A nanobody against the bacterial SsrA-binding protein

The target is SsrA-binding protein, which works with tmRNA to rescue stalled bacterial ribosomes. The site is mostly loop, formed by the N-terminal segment and two later stretches of the chain, with a few helical residues.

Target sequence: MAAPVILNRKALHDYAILERYVGGLVLTGPEVKSLRAGAAHLQEAFCTFKEGELYLVNLYIAPYERAGYVEQAARRPRKVLLTRAELERLRGRLTQKGLTLIPLKLFFSERGWAKVELGLAEGKRKYDKRQALREREERREMERLQKRYRA

Starting nanobody: EVQLLESGGGLVQPGGSLRLSCAASGRTFSIFLMGWFRQAPGKGREFVATIFVRVGSTYYGDSVKGRFTISRDNSKNTAYLQMNSLRAEDTAVYYCAAMVVVESDLNSPEYYDYWGQGTQVTVSS

In silico complex, binder last:
Amino acid sequence: MAAPVILNRKALHDYAILERYVGGLVLTGPEVKSLRAGAAHLQEAFCTFKEGELYLVNLYIAPYERAGYVEQAARRPRKVLLTRAELERLRGRLTQKGLTLIPLKLFFSERGWAKVELGLAEGKRKYDKRQALREREERREMERLQKRYRA
Amino acid sequence: EVQLLESGGGLVQPGGSLRLSCAASGRTFSIFLMGWFRQAPGKGREFVATIFVRVGSTYYGDSVKGRFTISRDNSKNTAYLQMNSLRAEDTAVYYCAAMVVVESDLNSPEYYDYWGQGTQVTVSS
């Protein structure tokens, strides 16, 4: 049975996504089994840096088999693997107030590796204001160019 | 391609119990979550409970936690909602719902792909 894609469409409603990245997600064997069963969700999950490494925190993956005290393990921080260049770019971008890095979906690659798509995100009210201004300016510029070339 | 059929609603006194059933048919292999929502007159659909059918992990709305239990029997493609310690405010039409595209917002009815017709639960003294 094919592994599902775990979505976070609410994030697209709440945030403007400025950039997207795809990284590897470091999971245990039991966590991989739960993810293949679709038993995970991204609600309240986000990425943060700890000691130079990128972690996806508050990711829920259901325990595969019930064992004692596994509730904290279900939401343990998981390391995200990106290129060095991507990590340095994100480290710089995430110092800006109002930006966050959130998971948009979880999936498996063709080779069977767990992957996460991340969105560099901005609160939608602030993004919508900037977008409206840019669109107005772009329309005016296009109108000037069209007059020049038709003339 | 998935049909859901609820049963088990009815009239019950405060403090009583009911068990709702939701039988799934059609492409049941595609279901990842089965859950329950309820709607009282003049209100939107409120999340009650959901279960990851393949692993058995459960989630509950705050208003029913400790009183309601969701379970499933995968051999029958059926989810159950055991409702104990019923109160007047539990009166509503209860809807079964299924998620075939796994979405992280488990509490929002807009992300459940298939719905049953609903069954009335009335708690009255």

Numbering runs sequentially along each chain and follows no antibody scheme. The structures are predictions, and every binding outcome is inferred from them, with nothing measured.

Candidate 1. Replacing F with W at position 32 and F with A at position 52 gives a large loss of predicted affinity. In the starting binder, F32 of CDR1 rests against target P4, A37 and G38, and F52 of CDR2 covers target G38 and A39. The variant cannot be placed reliably. Extra bulk at one position or a missing ring at the other could be responsible.

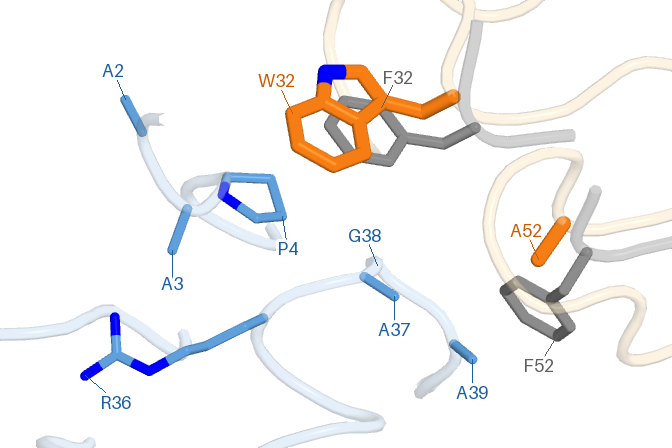
F to W at 32 and F to A at 52 near target P4, A37, G38 and A39, with old side chains gray, new ones orange and target residues blue. Throughout, dashed lines are the polar contacts of just the one model drawn; the discussion ignores those that don't recur across predictions.

Candidate 2. With S to Q at position 104, modelled binding drops sharply. This CDR3 serine pairs its backbone with that of target L7, hydrogen bonds to the main chain of L7 and L42, and nestles against N8, H41 and L42. Glutamine leaves no credible complex, probably because it is too long for so enclosed a spot.

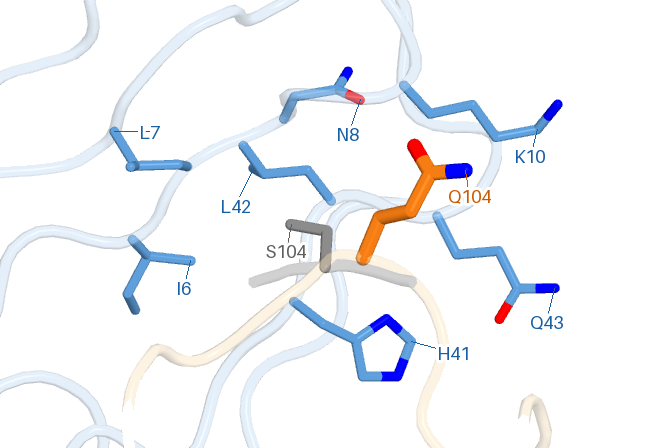
S to Q at 104, with target L7, N8, H41 and L42.

Candidate 3. Carrying E to D at position 103, the binder is predicted to be stronger and becomes the running best. Both acids in this CDR3 position touch target L7 and R9, form a salt bridge with R9 and hydrogen bond to its backbone. Aspartate gives up contact with target N8, so the contacts show no obvious gain. Perhaps the shorter side chain holds the same bonds with less flexibility to lose.

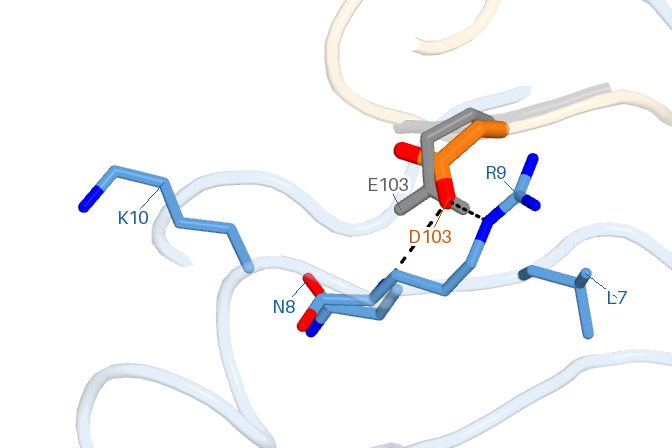
E to D at 103, with target L7, N8, R9 and K10.

Candidate 4. Set against the running best, D to V at position 105 is computed to be much weaker. The CDR3 aspartate only grazes target K10 and Q43, yet valine leaves the binding mode unresolved. Such slight contacts hardly explain this, though a negative charge near the lysine may matter.

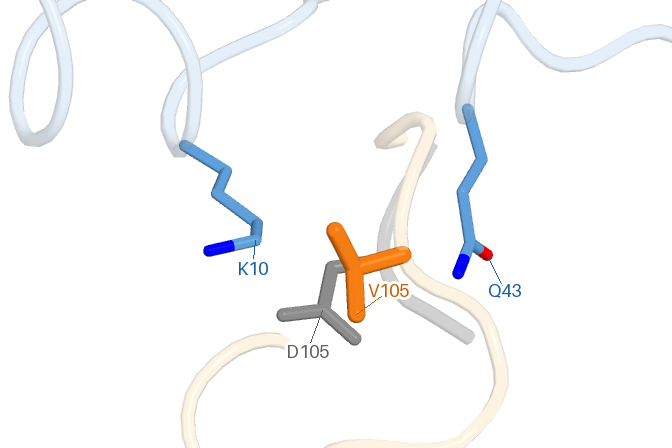
D to V at 105, with target K10 and Q43.

Candidate 5. The sequence containing S to D at position 57 is expected to bind about as tightly as the running best, and is not kept. The CDR2 serine brushes target Y60 and A62, whereas aspartate hydrogen bonds to Y60 and leans on A62. Binder Y59 also gains contact with target H41, while binder V102 loses target P4. These shifts may cancel.

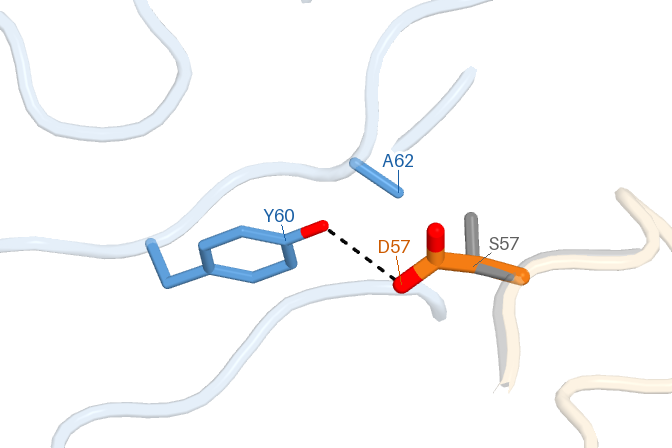
S to D at 57 near target Y60 and A62, with the old binder laid onto the new pose.

Candidate 6. For F to Y at position 32 with Y to H at position 59, predicted affinity is higher, and both are carried forward. Binder Y32 meets target P4, A37 and G38 just as phenylalanine does. In CDR2, H59 stays against target Y60 but lacks the tyrosine's hydrogen bond to it. Binder S57 now bonds to Y60 instead, and binder L106 reaches target H41. The neighbors may be settling into a better fit, but neither replacement can be credited alone.

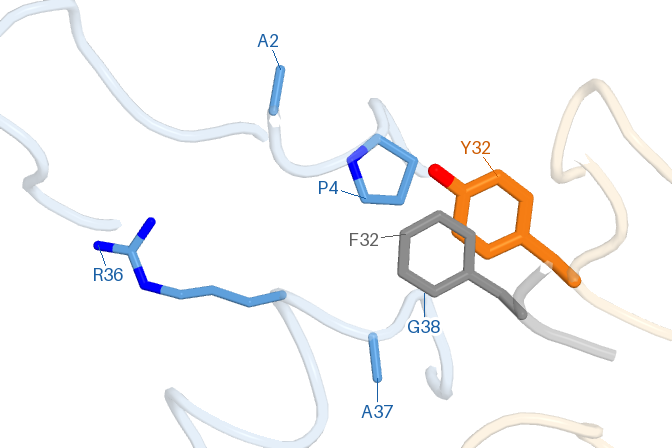
F to Y at 32, with target P4, A37 and G38.

Candidate 7. Replacing S with T at position 104 and Y with L at position 111 brings a steep loss of predicted affinity. The serine bonds to the backbone of target L7 and L42, and Y111, also in CDR3, lies against target R9. No dependable pose emerges. Threonine keeps a hydroxyl, but its methyl may crowd the site, while leucine removes an aromatic partner for the arginine.

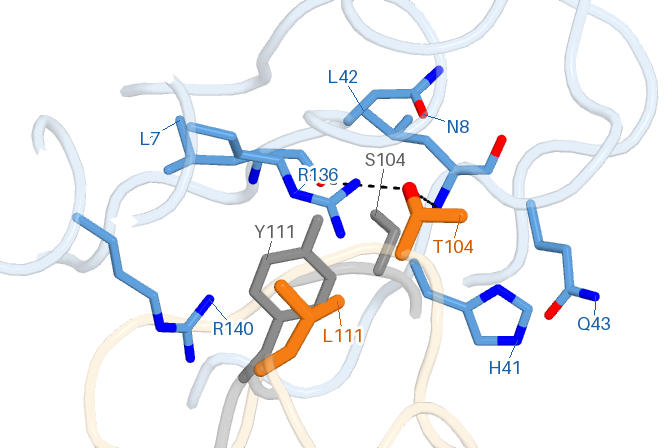
S to T at 104 and Y to L at 111, with target L7, H41, L42, R136 and R140.

Candidate 8. With V to S at position 102 and D to F at position 103, modelled binding falls a long way. In CDR3, V102 makes nonpolar contact with target P4 and I6 and pairs backbones with L7, while D103 holds target R9. The variant finds no settled position. Serine offers less hydrophobic surface and phenylalanine cannot form a salt bridge, so either could be the cause.

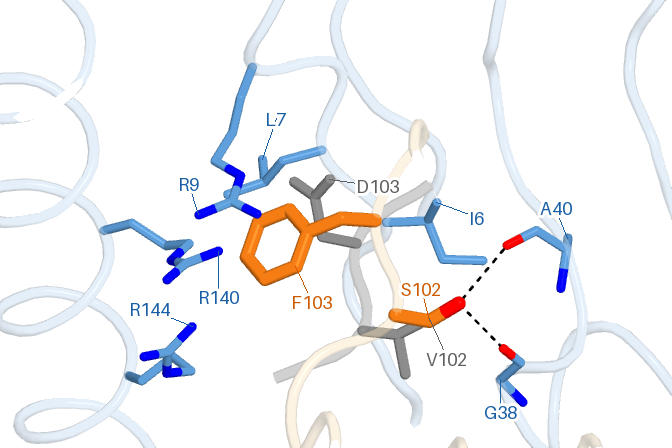
V to S at 102 and D to F at 103, with target I6, L7 and R9.

Candidate 9. Carrying Y to K at position 32 and S to P at position 57, the binder is predicted to be far weaker. Lysine loses the ring's contact with target P4 and only skims A37 and G38. Proline trades the hydrogen bond to target Y60 for contact with A62 and P63. Binder F52 shifts from target G38 to Y60, and binder V101 meets target L7. Binder S104 gains a backbone bond with target Q43 but loses contact with H41 and a hydrogen bond to L7. The disturbance seems to spread across the interface, with its source unresolved.

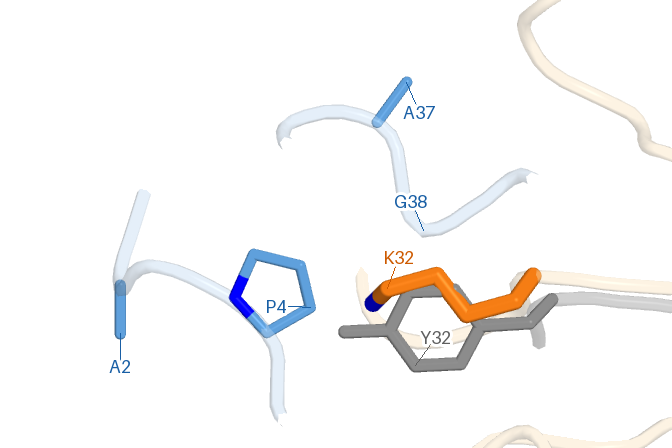
Y to K at 32, with target P4, A37 and G38.

Candidate 10. Against the running best, S to I at position 104 is computed to be far weaker. Isoleucine has no hydroxyl to offer the backbone of target L7 and L42, and the complex can no longer be modelled with confidence. Since polar glutamine also fares badly, size is a likely shared problem.

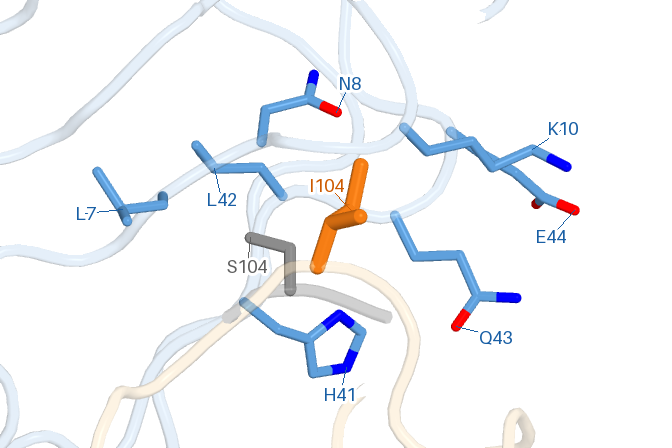
S to I at 104, with target L7, N8, H41 and L42.

Candidate 11. The sequence containing F to Y at position 52 is expected to bind more tightly and becomes the running best. The ring still covers target G38 and A39, and the residue now hydrogen bonds to the backbone of target A40. Binder V55 gains contact with target Y64, while binder S57 loses its bond to target Y60. The added hydroxyl plausibly explains the gain, finding a main-chain partner without sacrificing packing.

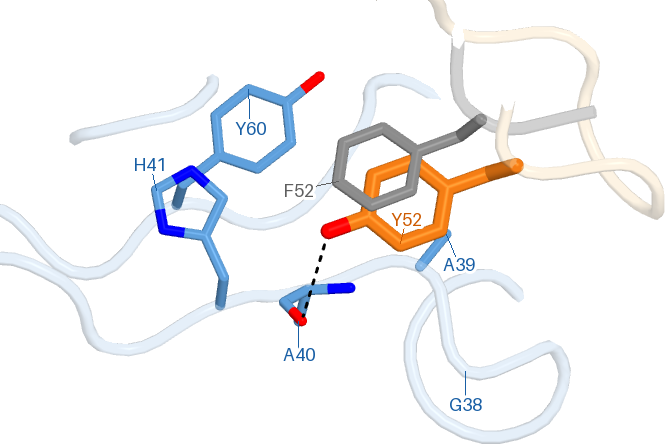
F to Y at 52, with target G38, A39 and A40.

Candidate 12. For D to E at position 105, predicted affinity is similar, and aspartate stays. Glutamate reaches further, making fuller contact with target K10 and Q43 to no evident benefit. Taken with the valine result, this suggests that an acidic or polar character matters more here than length.

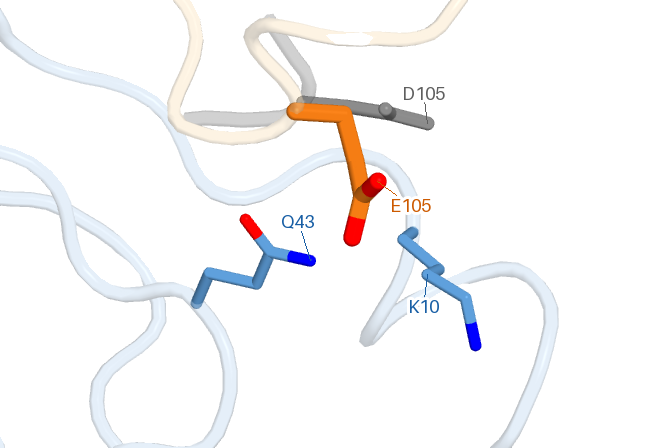
D to E at 105, with target K10 and Q43.

Candidate 13. Replacing Y with F at position 32 leaves predicted affinity level, and tyrosine is retained. Phenylalanine keeps target P4 and A37 but loses G38, and binder L106 slips off target H41. The hydroxyl appears dispensable, which hints that H59 contributes to the gain in candidate 6, although the background now differs.

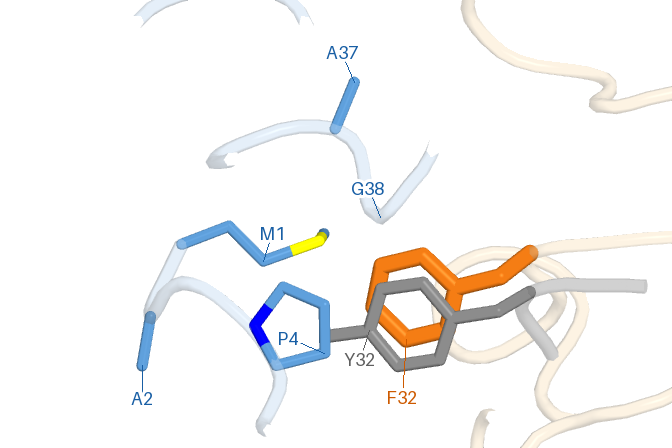
Y to F at 32, with target P4, A37 and G38.

Candidate 14. With S to Q at position 30, modelled binding holds steady, and the replacement is not adopted. The CDR1 serine scarcely reaches target M1. Glutamine lies against it, but binder F29 loses its own contact with M1, so this looks like an exchange. A new hydrogen bond from binder R54 to the backbone of target R36 brings no net gain.

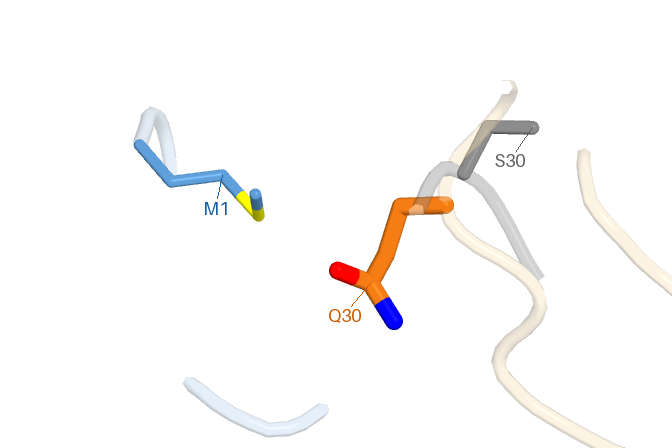
S to Q at 30, with target M1.

Candidate 15. Carrying S to H at position 30 and Y to I at position 52, the binder is predicted to be much weaker, with no convincing pose. The serine has only a glancing contact with target M1, whereas isoleucine removes both the ring over target G38 and A39 and the hydroxyl that can reach A40. Position 52 is the likelier cause, but the pair is not separated.

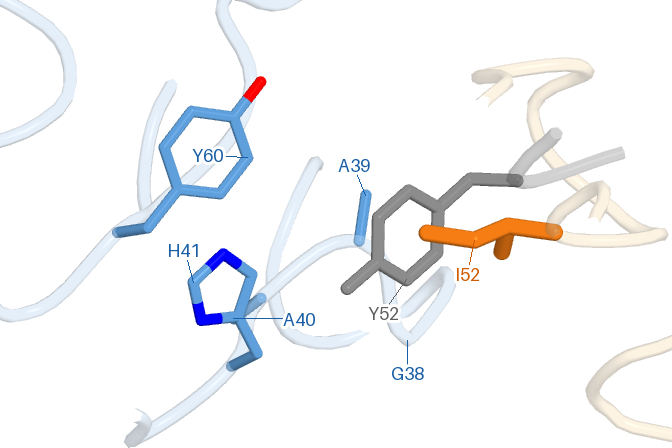
Y to I at 52, with target G38, A39 and A40.

Candidate 16. Compared with the running best, Y to H at position 32 is computed to be equivalent, and tyrosine remains. Histidine keeps target P4 but loses A37 and G38, and binder L106 leaves target H41. A modest flat ring against the proline may be enough.

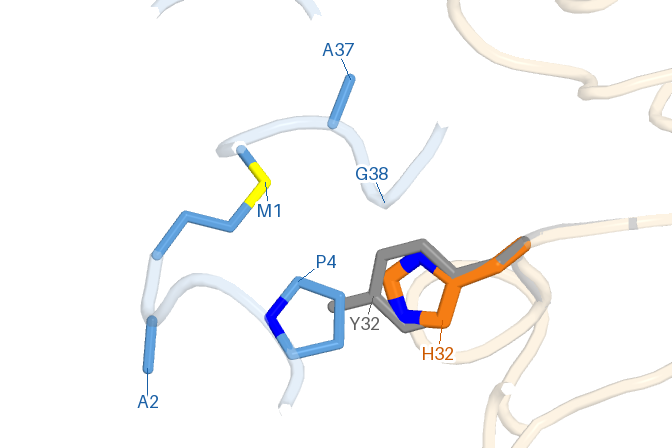
Y to H at 32, with target P4, A37 and G38.

Candidate 17. The sequence containing S to L at position 104 and E to L at position 110 is expected to bind far more loosely, and its placement is uncertain. E110 in CDR3 has no consistent target contact, while S104 is tucked against target H41 and L42 and bonds to L7 and L42. Crowding at 104 would fit the other replacements there, though an indirect effect from 110 remains possible.

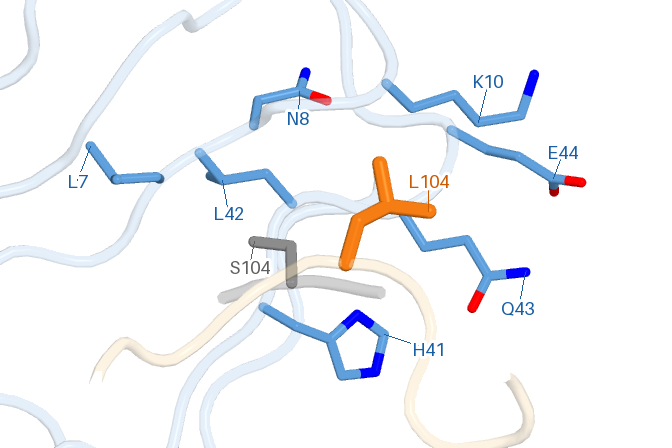
S to L at 104, with target L7, N8, H41 and L42.

The overall best is candidate 11, which carries F to Y at 32, F to Y at 52, Y to H at 59 and E to D at 103. It is predicted to bind far better than the starting nanobody, with a confidently modelled interface.

Final sequence: EVQLLESGGGLVQPGGSLRLSCAASGRTFSIYLMGWFRQAPGKGREFVATIYVRVGSTHYGDSVKGRFTISRDNSKNTAYLQMNSLRAEDTAVYYCAAMVVVDSDLNSPEYYDYWGQGTQVTVSS

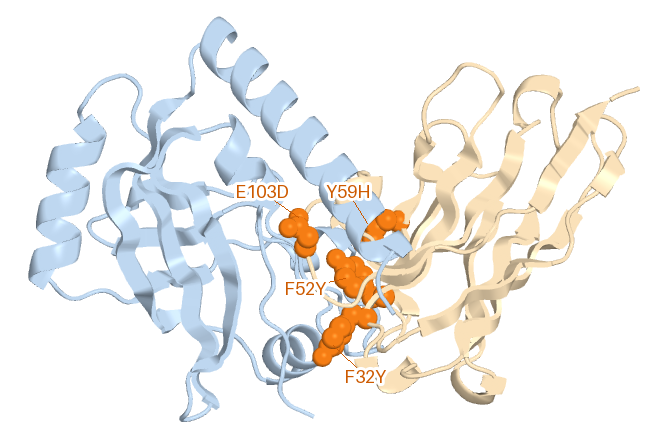
The whole final complex, with the target pale blue, the binder pale orange and side chains that differ from the start as orange spheres.

The predictions favor a binder that engages this target's backbone through a compact CDR3. Binder V102 lies against target P4 and I6 and pairs with L7, and binder S104 bonds to L7 and L42. At binder 103, an acid meets target R9, with aspartate preferred to glutamate, and binder Y111 flanks the same arginine. Either acid serves at binder 105, near target K10.

In the binder's other loops, the models favor tyrosine at 52, covering target G38 and A39 and bonding to A40. They accept tyrosine, phenylalanine or histidine at 32 against target P4, and histidine at 59 beside target Y60 is supported as part of a pair. Extra contacts from binder 30 or 57 bring no predicted gain. The clearest things to avoid are a side chain larger than serine at binder 104 and valine at 105. Removing the ring at binder 32 or 52, or the acid at 103, also looks unfavorable, though that evidence comes only from paired replacements.